# Fitting a helical minibinder to a gp53-like domain

A binder for this site on a gp53-like domain-containing protein from Bacteroides faced a problem of mixed chemistry. The target's strands displayed aromatic and aliphatic side chains, with charged residues and polar loops close by. Covering such a surface means displacing water from the greasy parts while leaving each polar group either solvated or paired.

Target sequence: NLSLNGYAKLNNGLLVQWGRVGGSSTASYSVTMPTSFYNTEYKIFATVYKPSSDSAVYSSSPLAINKTVSRFYLNRNYASGGTTGLSQESWDWFAIGR

The starting design, an 85-residue minibinder with three helices: NKEEIERFIEMILEKIEKFMEEAEELLGEPGLFDIPKYKKKLSRKLRRLFKKGIDPNSEEFKNELRKILVEVILSAAEEAERKLQ

The predicted pose of the binder on its target:
Amino acid sequence: NLSLNGYAKLNNGLLVQWGRVGGSSTASYSVTMPTSFYNTEYKIFATVYKPSSDSAVYSSSPLAINKTVSRFYLNRNYASGGTTGLSQESWDWFAIGR
Amino acid sequence: NKEEIERFIEMILEKIEKFMEEAEELLGEPGLFDIPKYKKKLSRKLRRLFKKGIDPNSEEFKNELRKILVEVILSAAEEAERKLQ
């Protein structure tokens, strides 16, 4: 499944999922995945490209709380020139596990 | 600018390497992913994307970036699946 939010379940039980989340001022974001992992041990990375931001640093972390087989929360932050805050950008996320 | 692009590419290559390493640990399969190969593939595809001249703030650019990441991650996962058969 190659839609904007999608997944691929492989024959060996490996599951890859992806999607987009963004456009919010809240400190954390609930991300509902297209399908469920076998347990909550799956790994997540997320990224964004934002041009023209001098010294901007974008970081994200999944929150340990409220993580389920089908949902996680992604905290998305930026820091630039002594200013810090929540990223309002749309971030692409990727998850892998069983 | 070129420095910004190089920083981004380096950062995402580091992130995808860690992502694959964590997946290997989760699966109990050290060396499962050919990380150097797929980092090189990702680097090449990203540089090609930036050369296309698409507005980096556009939805088109964001969609192309996501497509590259999906393609690389799925290719690595499919190769890993074949190793385990």

Every structure and every effect on binding described here was computed rather than measured. Each round applied several mutations to the current lead and compared the variant with it. Residues belong to the binder unless identified as the target's.

## Helix 3 and the target's edges

Round 1 combined E4F, N57I, R66W and L74V. E4 and N57 had rested on target P51, with E4 also hydrogen-bonding to the backbone of target S52. R66 had bonded to the backbone of target S3, and L74 had covered target V16 and W18. The variant was predicted to bind far less strongly than the starting design and was dropped.

W66 spread across target L4, W18, D92 and F94, but F4 lost the hydrogen bond and V74 no longer reached target V16. Thinner packing, or a bulky ring shielding target D92 from water, may have been costly, although no mutation was tested alone.

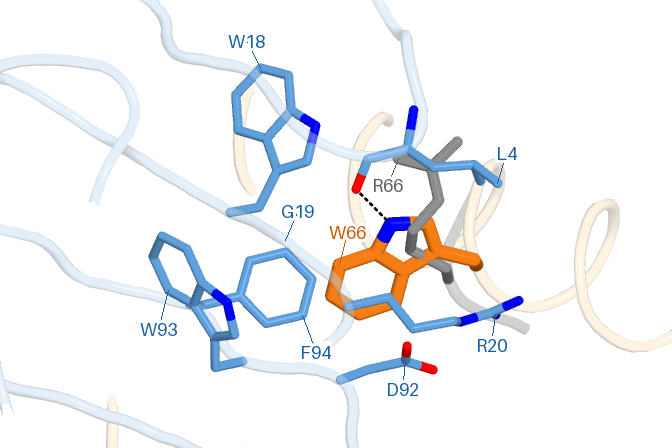
R66W near target L4, W18, R20, D92 and F94, with the old side chain gray, the new one orange and target residues blue. These views use one predicted model apiece and draw its polar contacts as dashes; only those that persist from model to model count as bonds in the text.

Round 2 examined E4K, I16L, L65H and E81D. E4 had contacted target P51 and S52, I16 had no lasting partner, L65 had grazed target Y49, and E81 had bonded to the backbone of target N11 and N12. Predicted binding was enhanced, and this variant became the current lead.

D81 hydrogen-bonded along the target backbone from N11 through L14, and H65 lay against target Y49 while bonding to target D92. K4 and L16 made only glancing contacts. A shorter carboxylate may have fitted the target's turn more closely, but the gain belonged to the four mutations together.

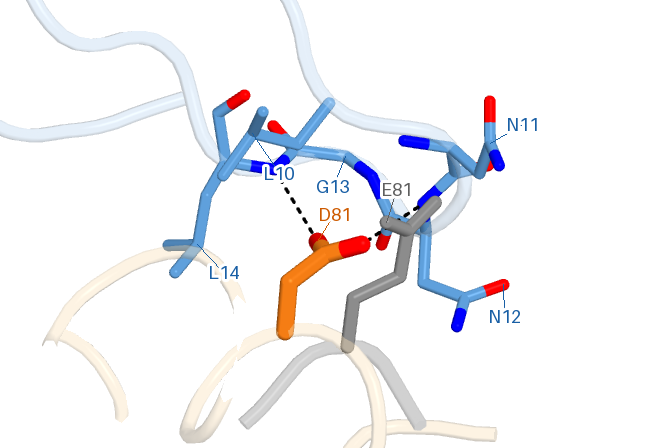
E81D beside target L10, N11, N12, G13 and L14.

Round 3 tried K4E, R66Q, D81K and R82F. K4 had skimmed the target's P51 loop, R66 had met target L2 and D92, D81 had held the turn, and R82 had brushed target N12. For modelled binding, the set was a probable wash, and the lead stayed.

K81 let go of the turn, while F82 settled on target N12, G13 and L14, and E22 formed a salt bridge with target K43. Either these contacts offset the loss, or the bonds from D81 mattered less than they appeared to.

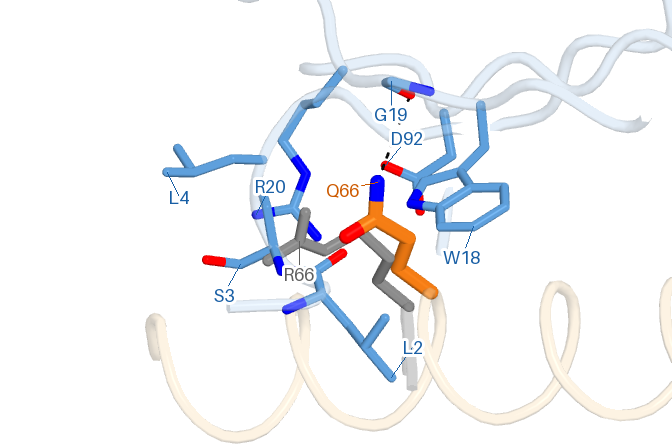
R66Q among target L2, L4, R20 and D92.

Round 4 paired K4I with A77R. K4 had sat loosely by target P51, and A77 had lightly touched target L10, L14, V16 and I96. Predicted affinity went down, so neither was kept.

I4 leaned on target P51, and R77 pressed against target A8, L10, L14 and V16, while F33 lost target I96. Pushing a large, charged group into a hydrophobic patch was a plausible cause, though a contribution from I4 could not be excluded.

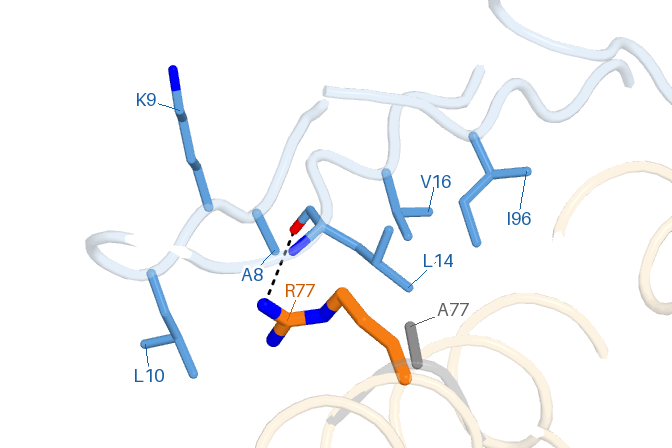
A77R facing target A8, L10, L14, V16 and I96.

## Around the target's charged residues

Round 5 introduced K4L, again beside the target's P51 loop, and L26V, where leucine had contacted target E41 and K43. The pair looked like a non-event for predicted binding and was left behind.

L4 reached target D54, and V26 kept both partners, suggesting that a smaller hydrophobic side chain sufficed at this edge.

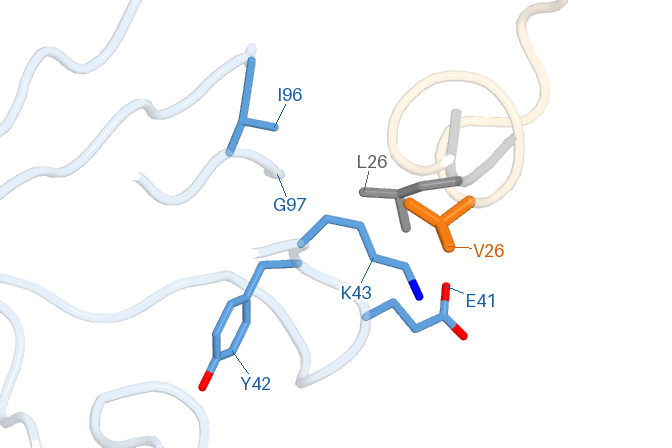
L26V beside target E41, Y42 and K43.

Round 6 assessed E22D and R66E. E22 had lain against target K43, while R66 had touched target D92 and sat near the positive charge of target R20. The variant was computed to bind about as strongly as the current lead, which remained.

D22 kept its partner. E66 made a salt bridge with target R20, but now brought a negative charge close to target D92. Reversing the charge probably traded one repulsion for another.

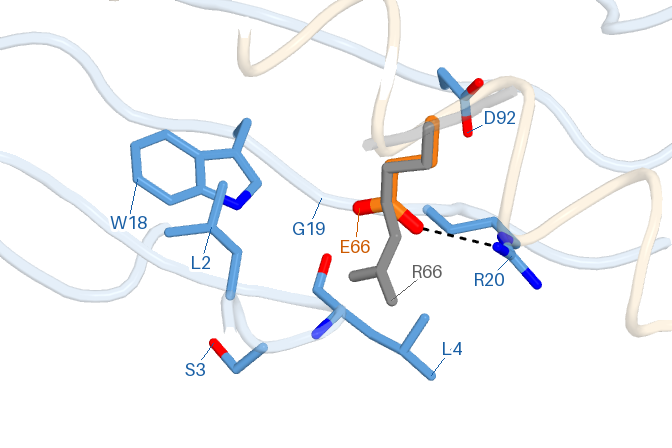
R66E with target L4, R20 and D92.

Round 7 examined E22Y, N57Q, K62L and R66D. E22 had touched target K43, N57 had grazed target Y49 and K50, K62 had bonded through its backbone to target R20, and R66 had bonded to the backbone of target L2. Predicted binding was greatly diminished, and the set was discarded.

The hydrogen bonds at positions 62 and 66 disappeared. Y22 reached target I96 and the backbone of target E41, while F19 lost target K43 and I44. D66 faced the same charge compromise that E66 had tolerated, so disturbed helix 1 packing or the loss of K62 seemed a likelier explanation.

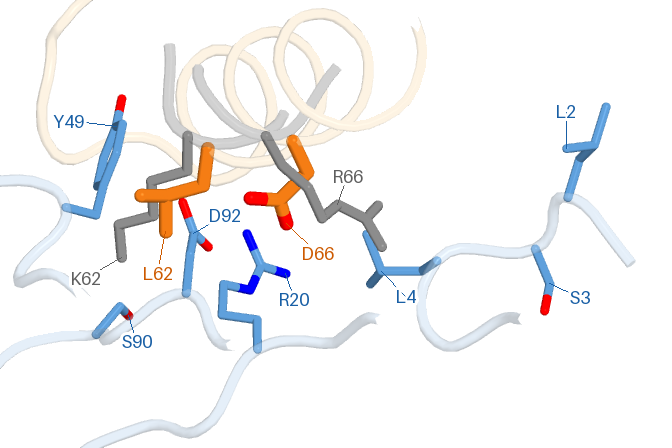
R66D and K62L near target L2, R20, Y49, S90 and D92.

Round 8 made L26M and E78S, where the old residues had rested on target E41 and K43, and on target L10, respectively. The calculation indicated a probable draw, leaving the lead unchanged.

M26 extended to target Y42 and G97, whereas S78 scarcely reached target L10 and V70 slipped off target F94. Gains and losses may have cancelled.

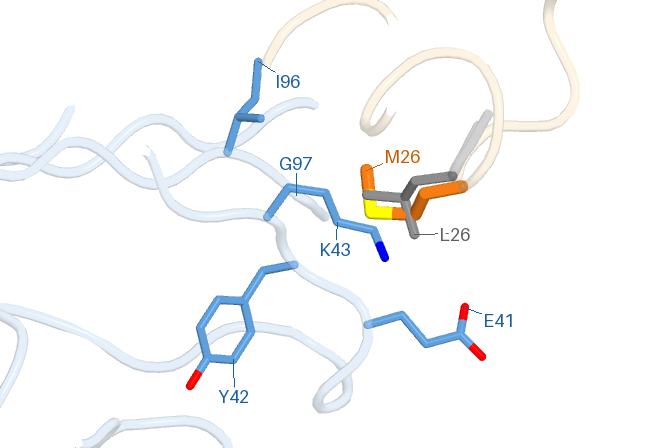
L26M among target E41, Y42, K43 and G97.

Round 9 applied F61N and K62H to two residues that had both leaned on target Y49. Predicted affinity stayed about the same, and neither was adopted.

N61 largely withdrew from that ring, but H62 retained it and hydrogen-bonded to target R20 and D92. New polar bonds possibly made up for lost aromatic packing.

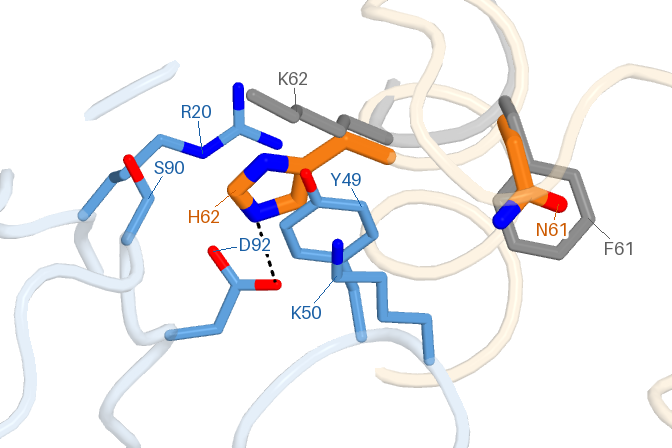
K62H and F61N around target R20, Y49, S90 and D92.

## The aromatic strand face and its rim

Round 10 tested L16I and L69Y. L16 had just reached target F45, and L69 had sat on target F94. In the model, the pair amounted to no real change in binding, so the lead stood.

I16 remained marginal. Y69 covered target F45, T47 and F94, but V70 lost target F94, so the larger ring may merely have redistributed the packing.

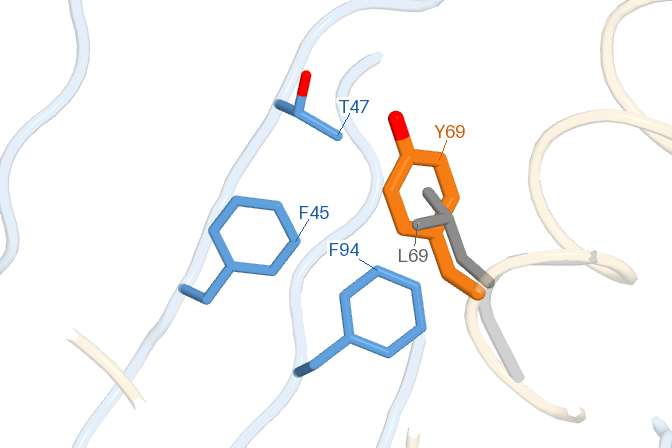
L69Y against target F45, T47 and F94.

Round 11 assessed F61Y and V70F. F61 had contacted target Y49, and V70 had contacted target W18 and F94. The variant was expected to bind about as well as the current lead and did not replace it.

Y61 added a hydrogen bond to the backbone of target Y49, and F70 also reached target L2. These extra contacts did not explain the flat result.

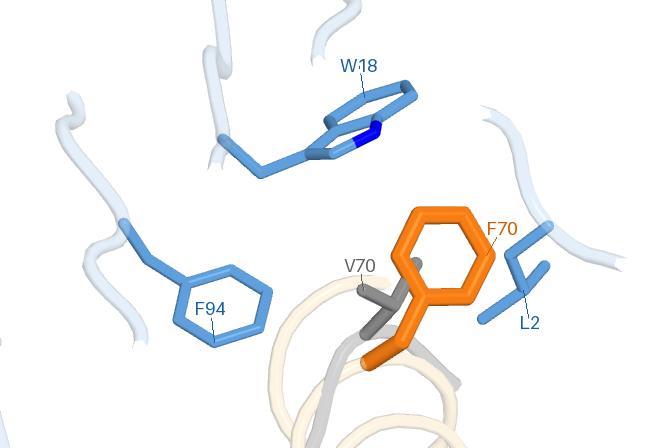
V70F beside target L2, W18 and F94.

Round 12 examined K4E, K15G, R66Q and K67N. K4 had skirted target P51, K15 had rested on target F45, and R66 and K67 had both touched target L2. Computed binding was essentially unaffected, and none was carried forward.

G15 and N67 gave up packing, while Q66 hydrogen-bonded to target R20 and the backbone of target L4. Together with rounds 3 and 6, this suggested that position 66 did not require a positive charge.

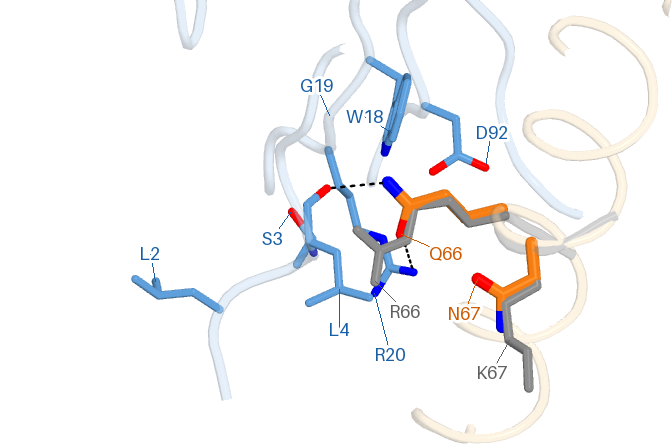
R66Q and K67N near target L2, L4, R20 and D92.

Round 13 brought I5V and E78R. I5 had brushed target P51, and E78 had lain on target L10. The prediction was a probable tie, and the lead was retained.

Both new residues kept those contacts. Since glutamate, serine and arginine all appeared in comparable designs, charge at position 78 probably mattered little.

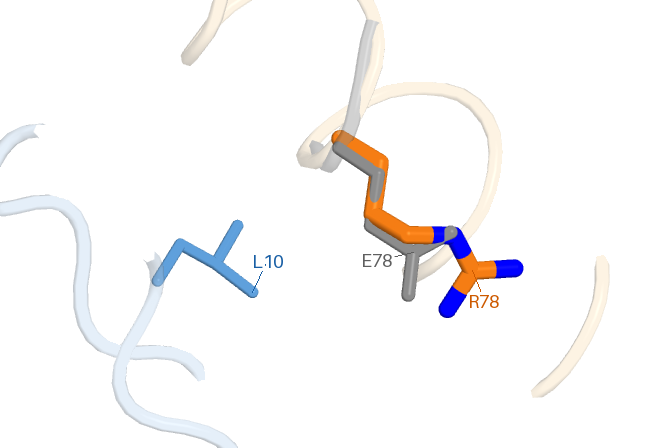
E78R next to target L10.

Round 14 combined F50H, F61Y, A80L and Q85R. The old residues had touched, respectively, target P51, Y49, L14 (lightly) and N12. Predicted affinity fell, and the variant was set aside.

H50 and Y61 kept their partners and L80 settled on target L14, but R85 left target N12, F33 lost target I96 and L26 lost target K43. F61Y had been tolerated in round 11, which pointed tentatively to the other mutations.

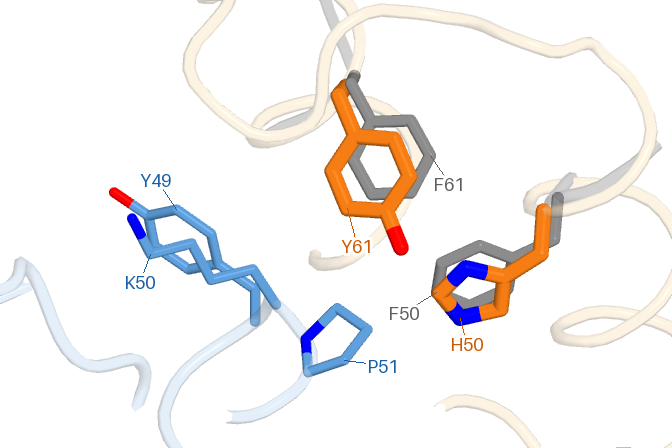
F61Y and F50H by target Y49, K50 and P51.

## Helix 1 over target F45

Round 15 paired K15G with E22D. K15 had lain on target F45, and E22 on target K43. By the calculation, this was a gain for binding, and the variant became the current lead.

G15 hardly met target F45, and D22 stayed on target K43. Elsewhere, M11 gained target V48, A23 gained target I96, and the P56 backbone bonded to target Y49, although F8 and F19 shed some contacts. Shorter side chains may have let helix 1 settle differently. Each mutation had earlier appeared in a neutral set, so their benefit seemed to depend on context.

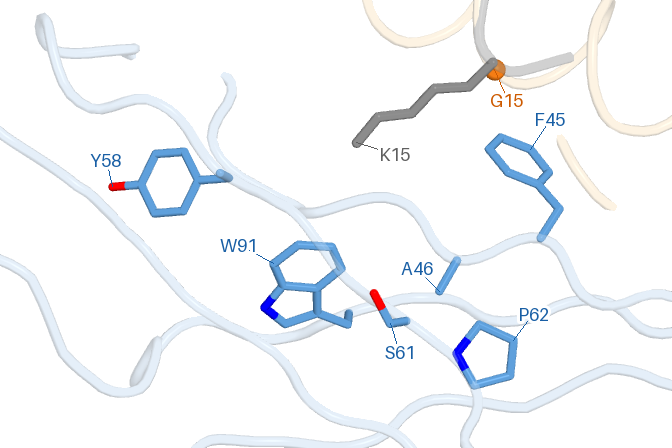
K15G with target F45, A46, Y58 and W91.

Round 16 assessed M11N and F19Y. M11 had touched target V48, and F19 had nestled among target I44, F45, F94, A95 and I96. The variant was predicted to bind less strongly than the current lead and was not kept.

Y19 retained those neighbours and hydrogen-bonded to the backbone of target A95, but N11 had no stable contact and A23 lost target I96. The new bond may not have repaid the cost of dehydrating a hydroxyl and losing the methionine's packing.

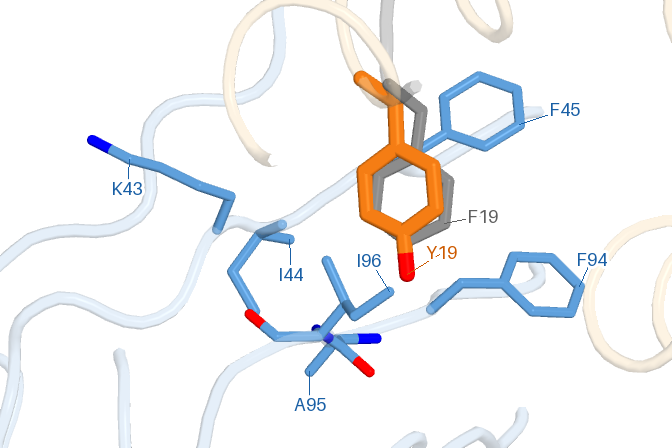
F19Y among target I44, F45, F94, A95 and I96.

## The whole interface

The best design overall came from round 15. It carried E4K, K15G, I16L, E22D, L65H and E81D, had a confidently modelled interface, and was predicted to bind better than the start.

Final sequence: NKEKIERFIEMILEGLEKFMEDAEELLGEPGLFDIPKYKKKLSRKLRRLFKKGIDPNSEEFKNEHRKILVEVILSAAEEADRKLQ

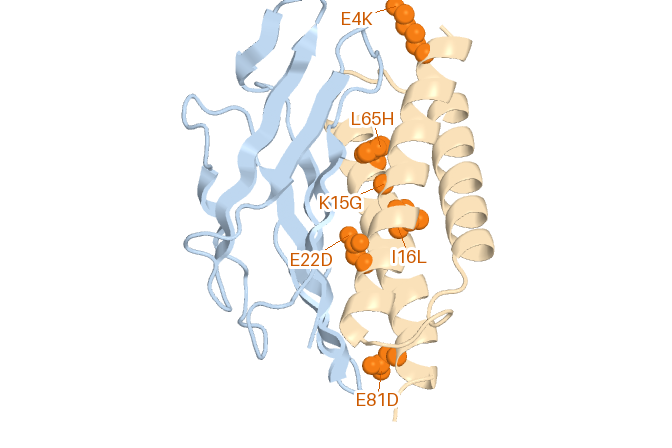
The final complex, with the target pale blue, the binder pale orange and side chains that differ from the start as orange spheres.

The predictions favored hydrophobic coverage of the target's strands: F19 among target F45, F94 and I96, and L69, V70, I73 and L74 across target F45, F94, W18 and V16. Larger rings at positions 69 and 70 brought no evident benefit. Around that core, the preferred combinations paired an aspartate at 81, against the target's N11–L14 backbone, with a histidine at 65 beside target Y49, and a glycine at 15 with an aspartate at 22. Positions 4, 26 and 78 accepted several side chains, and position 66 accepted arginine, glutamine or glutamate between the target's opposing charges.

The predictions disfavored sets that put arginine at 77, made positions 11 and 19 more polar, combined tryptophan at 66 with a smaller residue at 74, or combined tyrosine at 22 with leucine at 62. The set containing F50H, A80L and Q85R also fared worse. Because mutations always arrived together, these cautions apply most firmly to the combinations tried.